Antibody changes against a Veillonella nucleotidyl transferase domain

A phenylalanine on a loop of the target sits beside a helix carrying valines and an aspartate, with a strand nearby. This site belongs to a polymerase nucleotidyl transferase domain-containing protein from Veillonella, and the binder is an antibody Fv. All structures and binding outcomes here are computed estimates, and none has been measured.

Target: MDLLKKYKNNHIIEKLIENIFLYSRFNNVYLFGSILSNVKINISDIDMLLIYDLFTNDIVHSVDNIKAKLKDITGHEIHLTVLSISELNELRFLEKLNSKYLKIK

Starting binder: VH: QVQLVQSGAEVKKPGASVKVSCRASGYRITIRQTSWVRQAPGQGLEWMGWITAFNGTTDYSQKLQGRVTMTTDTSTNTVYMELRTLQSDDTAVYYCARVKAFFTPSSSDVGLDVWGQGTTVTVSS VL: DVVMTQSPLSLPVTLGQPASISCRSSQSLLLSSGNTYLNWFQQGPGQSPRRLIYKGSNRASGVPDRFSGSGSGTDFTLKISRVEAEDVGVYYCMQVLETPWTFGGGTKVEIK

The predicted pose of the binder on its target:
Amino acid sequence: MDLLKKYKNNHIIEKLIENIFLYSRFNNVYLFGSILSNVKINISDIDMLLIYDLFTNDIVHSVDNIKAKLKDITGHEIHLTVLSISELNELRFLEKLNSKYLKIK
Amino acid sequence: QVQLVQSGAEVKKPGASVKVSCRASGYRITIRQTSWVRQAPGQGLEWMGWITAFNGTTDYSQKLQGRVTMTTDTSTNTVYMELRTLQSDDTAVYYCARVKAFFTPSSSDVGLDVWGQGTTVTVSS
Amino acid sequence: DVVMTQSPLSLPVTLGQPASISCRSSQSLLLSSGNTYLNWFQQGPGQSPRRLIYKGSNRASGVPDRFSGSGSGTDFTLKISRVEAEDVGVYYCMQVLETPWTFGGGTKVEIK
């Protein structure tokens, strides 16, 4: 079963997954927001959540690289939210998305 | 109210060790890294390294590698820095500071956002 | 290591007049996304540092709007539009792009 077929922007989501090597510094990667729409809506940006366990300056460089590279690949502005595992749990960010997210890593 | 409160001043002889404590209130130390920064008399600020309280991982400045140890006690919400084999040029005020690393679509906030009051360590013979 | 250079070393100012402090980095602190990885701190006499500016130009919470930061790449400026008595102290820039995180040598602001 291709779970991506229900999304209108499944071709963009496939590009994000094909470039999974960009996310190597992160434990988990989630999509949320309008990219997950199942109706014909033009999107202007792509909302992503990136989760790390250890902050290093490699995280800073990776965030910058992901934003730039995915903008080139998709043609859309990339809106990153980056949290540590501890921050994710403290802020309850995934709970606040009310299951309206897709884990891609 | 977020605060970092450090242990009191210390006077040490060359060759001794010092252990400085830094107790956080208003947040859990496990959600942030804690950095240590020192300032010799009449001098600028020198980054010493940091500890990730979540897993105990450390990153020390190369200059201090082998002489510094950072540890945590999550039950007391406290970070420790121990400097061994003290010499006179280790005389300084030692600060703990909270590492900020927060990224949103509109902002990229990286730095040291909250500082302790400092601990004076004097090394003299 | 990224070397941070500040000027002037000492800055006597008249109350109510502007002040300007320069900071230069040995490499660019600007990444391709457009973000700048520079902080500014103030250390009052006998006090610990407090953060004034992050991201080169963003004021930290509770910092008066008379403080502003500008610049990108390798050249940065902190400005105080109208110096007040509580503004005396030593000001430091700090890069946060690479470990070790490094500070400028400081600029001492004094009322003349």

Numbering runs sequentially along each chain. Binder residues are marked heavy or light, and all others are the target's. Each mutant is made from the running best, initially the starting binder, and compared with it.

Heavy Thr52 rests on Leu54, heavy Thr104 grazes Leu80, and light Leu31 lies against His61 and Asp64. Does heavy p.Thr52Asp/p.Thr104Ile with light p.Leu31Ile help or hurt?

Prediction: It hurts badly. Light Ile31 loses His61, heavy Ile104 only brushes the strand, and heavy Phe103 leaves Phe55. Heavy Asp52 sets a charge against greasy Leu54, plausibly part of the cost.

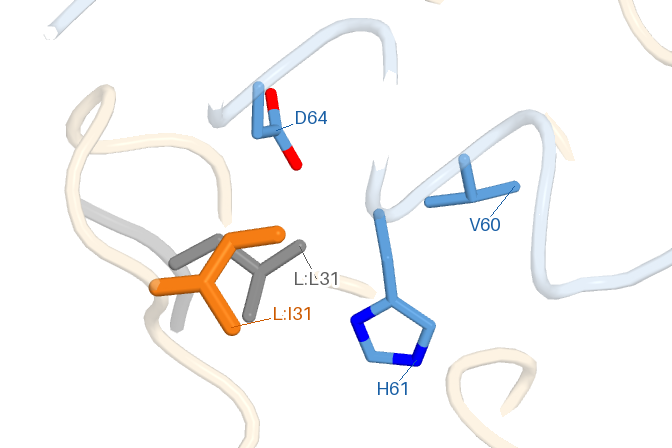
Light p.Leu31Ile near Val60, His61 and Asp64, with the old side chain gray, the new one orange and target residues blue. Each close-up shows one of several predicted models, with close polar atoms joined by dashes; the text follows the consensus of the predictions, so the two can differ.

Heavy Ile31 contacts Ser86 and Glu90, and heavy Thr57 contacts Leu54. Suppose heavy p.Ile31Met/p.Thr57Leu were introduced. What would happen to binding?

Prediction: Probably little change. Heavy Met31 trades Ser86 for Glu87, while heavy Leu57 stays on Leu54. One nonpolar contact seems to substitute for another.

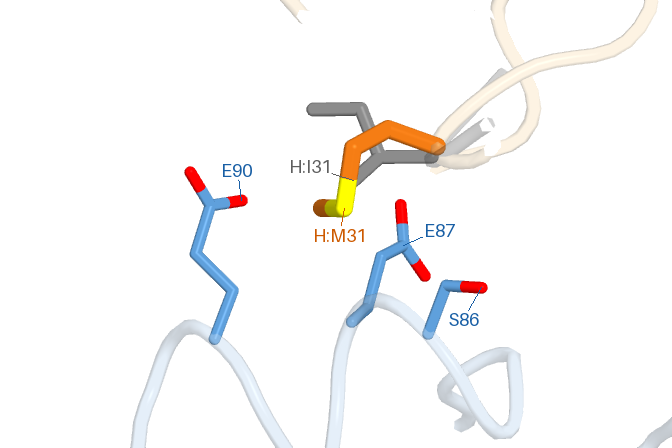
Heavy p.Ile31Met beside Ser86, Glu87 and Glu90.

Heavy Phe54 skims Ser86, and light Tyr37 leans on Val60. Does heavy p.Phe54Asn with light p.Tyr37Phe make a better binder?

Prediction: No, it is much the same. Heavy Asn54 hydrogen-bonds to Ser86, with no net benefit for the pair. Light Phe37 still covers Val60, a contact that needs no hydroxyl.

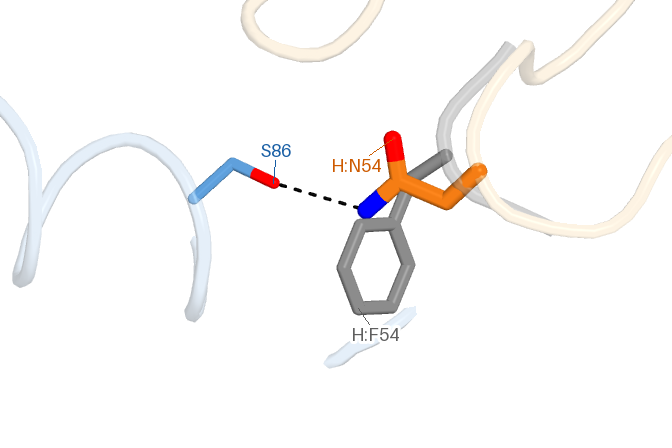
Heavy p.Phe54Asn beside Ser86.

Heavy Ile31 sits against Ser86 and Glu90, and light Glu98 hydrogen-bonds to His61. Is binding gained or reduced with heavy p.Ile31Tyr and light p.Glu98Thr?

Prediction: Reduced. Heavy Tyr31 keeps the same partners, but light Thr98 merely grazes Asn57, and heavy Phe103 loses Phe55. Threonine is probably too short to preserve the His61 bond.

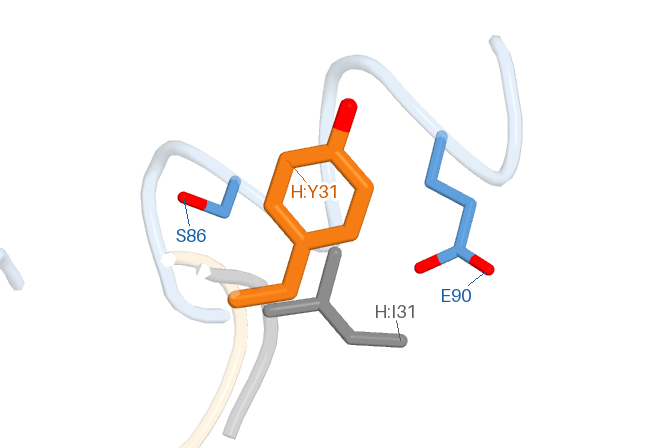
Heavy p.Ile31Tyr beside Ser86 and Glu90.

Heavy Ile31 meets Ser86 and Glu90, heavy Thr57 meets Leu54, and heavy Phe102 brushes Leu83. Does heavy p.Ile31Leu/p.Thr57Gly/p.Phe102Ile undermine what the running best does well?

Prediction: No, it keeps pace. Heavy Leu31 lies on Glu87 and Glu90, heavy Gly57 hardly reaches Leu54, and heavy Ile102 has no lasting contact. Heavy Phe54 now meets Ile85 and heavy Asn55 hydrogen-bonds to Asp53, perhaps offsetting the losses.

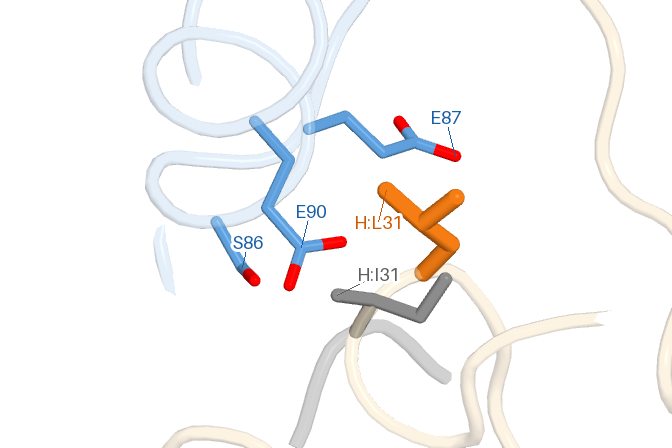
Heavy p.Ile31Leu beside Ser86, Glu87 and Glu90.

Heavy Ile31 touches Ser86 and Glu90, while light Leu31 touches His61 and Asp64. How does heavy p.Ile31Pro with light p.Leu31Ile change binding?

Prediction: It erodes binding. Heavy Pro31 makes only glancing contact, and the backbone bond from heavy Thr30 to Ser86 disappears, possibly because proline constrains the loop. Light Ile31 again misses His61, so either change could be responsible.

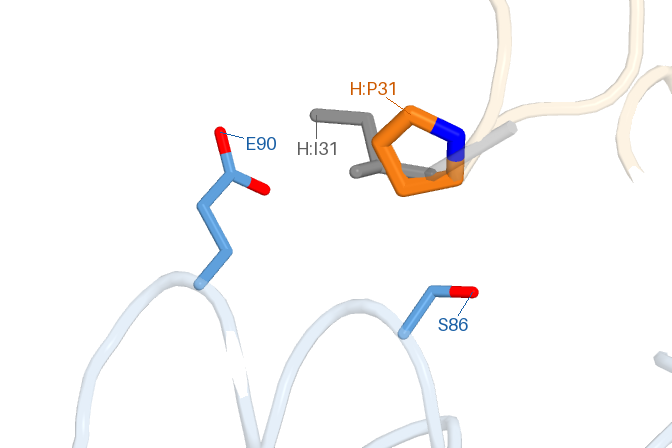
Heavy p.Ile31Pro beside Ser86 and Glu90.

Heavy Thr57 rests on Leu54, heavy Ala101 rests on Phe55, and light Ser33 bonds to Asp64 through backbone and side chain. Does heavy p.Thr57Leu/p.Ala101Gly with light p.Ser33Asn help or hurt?

Prediction: It hurts severely. No reliable binding arrangement emerges, so new contacts cannot be read. Heavy Leu57 was tolerated earlier, which casts suspicion on removing the methyl against Phe55 or the hydroxyl facing Asp64.

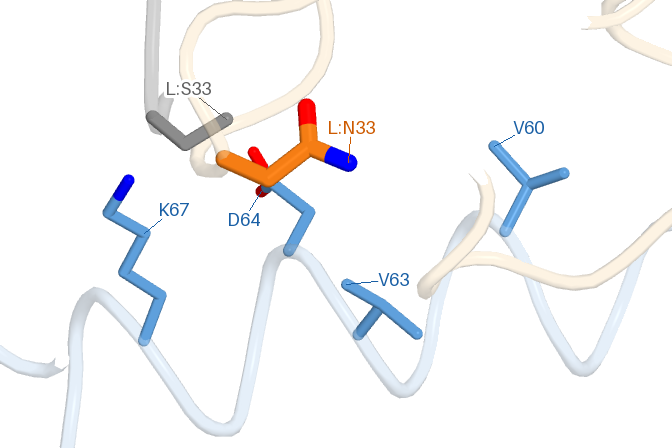
Light p.Ser33Asn, laid onto the earlier design's pose, near Val60, Val63, Asp64 and Lys67.

Heavy Phe102 grazes Leu83, and heavy Ser108 has no consistent partner. Suppose heavy p.Phe102Gly/p.Ser108Trp were introduced. What would happen to binding?

Prediction: It would likely improve, and this mutant becomes the running best. Heavy Trp108 spans Val63, Lys67 and Leu80, while heavy Gly102 makes no steady contact. Light Tyr37 gains a hydrogen bond to Asp64 as light Ser32 loses its side-chain bond there, and heavy Phe103 leaves Phe55. The broad indole probably buries nonpolar surface between helix and strand, though glycine may also help by relaxing the loop.

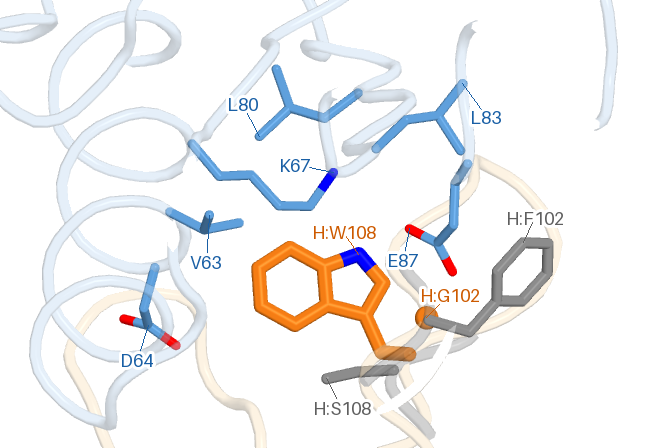
Heavy p.Phe102Gly/p.Ser108Trp among Val63, Asp64, Lys67, Leu80, Leu83 and Glu87.

Heavy Phe54 now lies against Asp53 and Ser86, and heavy Val110 skims Phe55 and Val60. Does heavy p.Phe54Tyr/p.Val110Glu make a better binder?

Prediction: No, a far worse one. The model finds no convincing placement on the target. Burying a carboxylate beside Phe55 and Val60 seems a likelier cause than adding a hydroxyl to a ring.

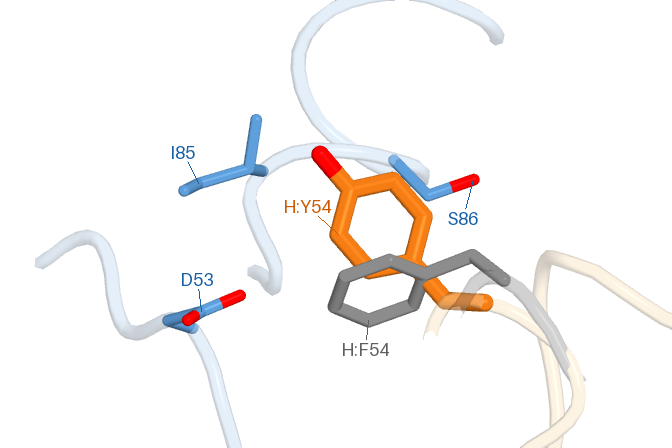
Heavy p.Phe54Tyr near Asp53, Ile85 and Ser86.

Heavy Thr52 contacts Leu54, heavy Val99 brushes Phe55, and light Asn35 brushes Asp64. Is binding gained or reduced with heavy p.Thr52Val/p.Val99Ile and light p.Asn35His?

Prediction: Sharply reduced. Heavy Val52 keeps Leu54, heavy Ile99 loses its faint contact, light His35 grazes Lys67, and heavy Phe103 regains Phe55. These small shifts do not explain so large a drop.

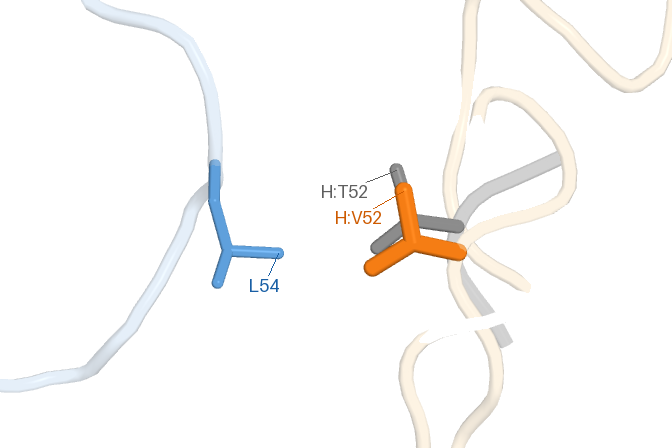
Heavy p.Thr52Val beside Leu54.

Heavy Phe103 covers Val60, Val63 and Val82 and bonds backbone to backbone with Val82. Light Leu97 lies on His61, its backbone bonded to Asn57. Does heavy p.Phe103Met with light p.Leu97Val undermine the running best?

Prediction: Yes, greatly. Heavy Met103 retains only its packing against Val82, and light Val97 bonds to Asn57 and His61 through its backbone but no longer packs on His61. Small gains at Glu87 and Asp64 do not compensate. A flexible methionine probably fills the valine patch less well than a rigid ring.

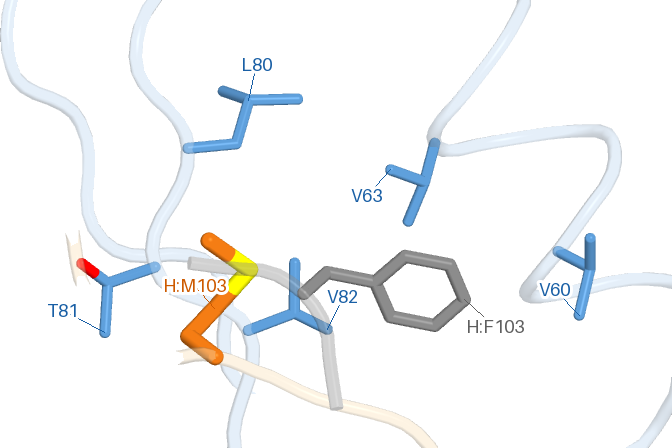
Heavy p.Phe103Met among Val60, Val63, Leu80, Thr81 and Val82.

Heavy Ile31 now contacts Glu90, heavy Phe54 contacts Asp53 and Ser86, and heavy Ser107 has no regular partner. How does heavy p.Ile31Leu/p.Phe54Tyr/p.Ser107Ile change binding?

Prediction: It boosts binding, and this mutant is carried forward as the running best. Heavy Leu31 spreads across Ser86, Glu87 and Glu90, heavy Tyr54 keeps Ser86, and heavy Ile107 stays clear of the target. Heavy Gln33 loses its bond to the Phe55 backbone. Wider coverage of the helix may help, but leucine brought no net gain in an earlier combination, so credit stays with the set. Tyrosine's acceptance here strengthens the case against heavy Glu110.

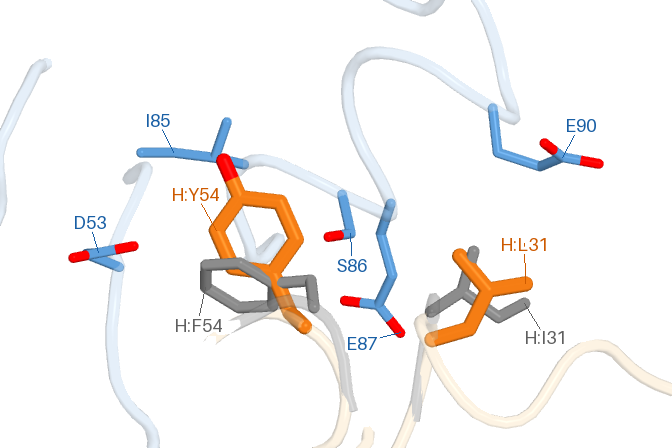
Heavy p.Ile31Leu/p.Phe54Tyr near Asp53, Ile85, Ser86, Glu87 and Glu90.

Heavy Tyr54 touches Ser86, heavy Phe103 occupies the valine patch, and light Tyr37 rests on Val60 while bonding to Asp64. Does heavy p.Tyr54Leu/p.Phe103Tyr with light p.Tyr37Leu help or hurt?

Prediction: It hurts considerably. Heavy Leu54 keeps Ser86, but light Leu37 cannot bond to Asp64. Heavy Tyr103 bonds to Lys67 and meets Leu80, giving up Val60 and the Val82 backbone bond. Heavy Trp108 shifts from Lys67 and Leu80 to Val60, and light Leu31 loses His61. The added hydroxyl may pull the ring out of register and displace the tryptophan.

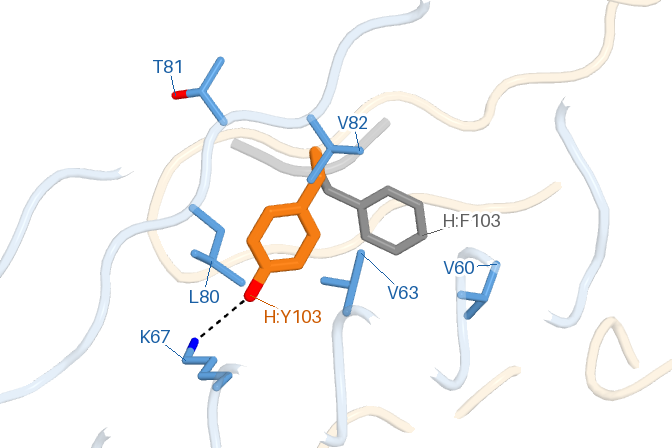
Heavy p.Phe103Tyr among Val60, Val63, Lys67, Leu80, Thr81 and Val82.

Heavy Asn55 grazes Leu54. Light Ser32 and Ser33 bond to Asp64 through their backbones, and the latter adds its hydroxyl and touches Lys67. Suppose heavy p.Asn55Gly and light p.Ser32Leu/p.Ser33His were introduced. What would happen to binding?

Prediction: It would probably weaken. Heavy Gly55 loses touch with the target. The backbone bonds survive, but light His33 lies against Asp64 and Lys67 without a side-chain bond. A small hydroxyl appears to suit this carboxylate better.

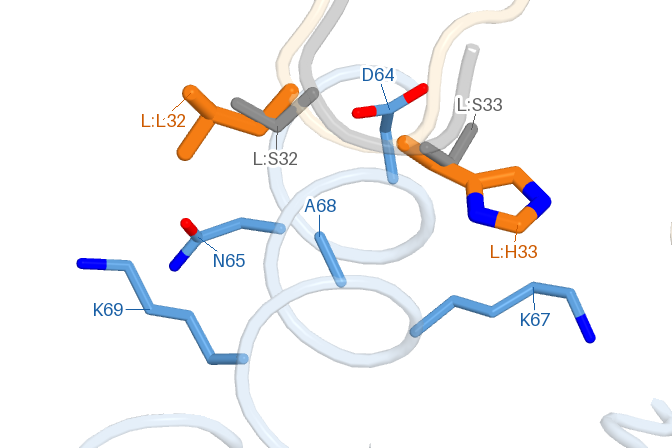
Light p.Ser32Leu/p.Ser33His near Asp64, Asn65, Lys67, Ala68 and Lys69.

Heavy Tyr54 meets Ser86, heavy Val110 meets Val60, and light Leu97 lies on His61 with backbone bonds to it and Asn57. Does heavy p.Tyr54Phe/p.Val110Leu with light p.Leu97Tyr make a better binder?

Prediction: No, a much worse one. The new residues keep those contacts, and heavy Leu110 adds Phe55. Yet heavy Thr52 loses Leu54, heavy Phe103 loses Val63, and heavy Trp108 loses Lys67. Extra bulk may be prying the interface apart.

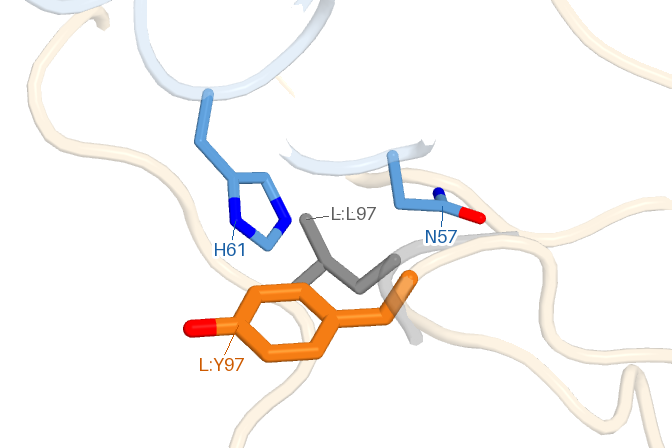
Light p.Leu97Tyr beside Asn57 and His61.

Heavy Arg28 has no stable target contact, and heavy Thr52 rests on Leu54. Is binding gained or reduced with heavy p.Arg28Ser/p.Thr52Ser?

Prediction: Reduced. Heavy Ser28 remains unengaged, heavy Ser52 scarcely reaches Leu54, and light Thr99 loses a backbone bond to Asn57. The missing methyl may matter, although valine supplies one and also featured in a poorer mutant.

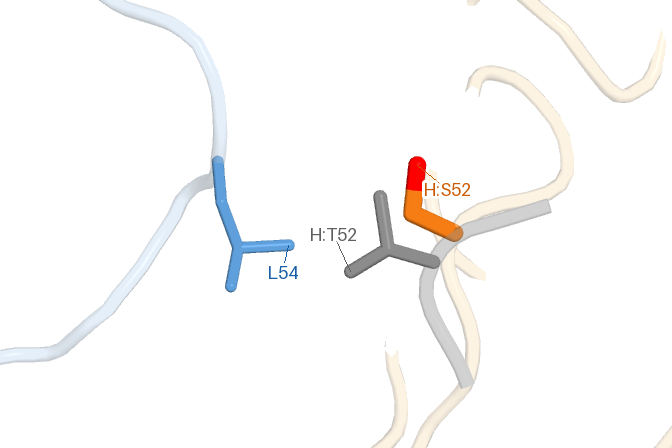
Heavy p.Thr52Ser beside Leu54.

The overall best carries heavy p.Ile31Leu/p.Phe54Tyr/p.Phe102Gly/p.Ser107Ile/p.Ser108Trp and an unchanged light chain. It is predicted to bind far better than the starting binder, with a confidently modelled interface.

Final binder: VH: QVQLVQSGAEVKKPGASVKVSCRASGYRITLRQTSWVRQAPGQGLEWMGWITAYNGTTDYSQKLQGRVTMTTDTSTNTVYMELRTLQSDDTAVYYCARVKAGFTPSIWDVGLDVWGQGTTVTVSS VL: DVVMTQSPLSLPVTLGQPASISCRSSQSLLLSSGNTYLNWFQQGPGQSPRRLIYKGSNRASGVPDRFSGSGSGTDFTLKISRVEAEDVGVYYCMQVLETPWTFGGGTKVEIK

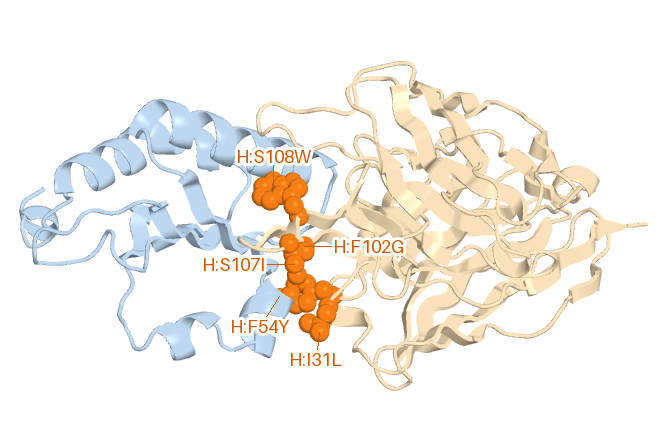
The final complex, with the target pale blue, the binder pale orange and side chains that differ from the start as orange spheres.

The predictions favor an aromatic core: phenylalanine at heavy 103 over Val60, Val63 and Val82, keeping its backbone bond, and tryptophan at heavy 108 across Val63, Lys67 and Leu80. They favor compact, uncharged neighbors for Leu54, Phe55 and Val60, namely heavy Thr52, Ala101 and Val110. The helix appears to want hydroxyls from light Ser33 and Tyr37 at Asp64, light Leu31, Leu97 and Glu98 around His61, and light-chain backbone bonds to Asn57. Heavy 31 accepts several aliphatic side chains, while heavy 54, 57 and 102 look comparatively forgiving.

Because every mutant combines changes, the cautions are inferences. The predictions disfavor acidic residues beside the nonpolar patches, proline at heavy 31, replacing heavy Thr52 or Phe103, and added bulk at heavy 110, light 33 or light 97.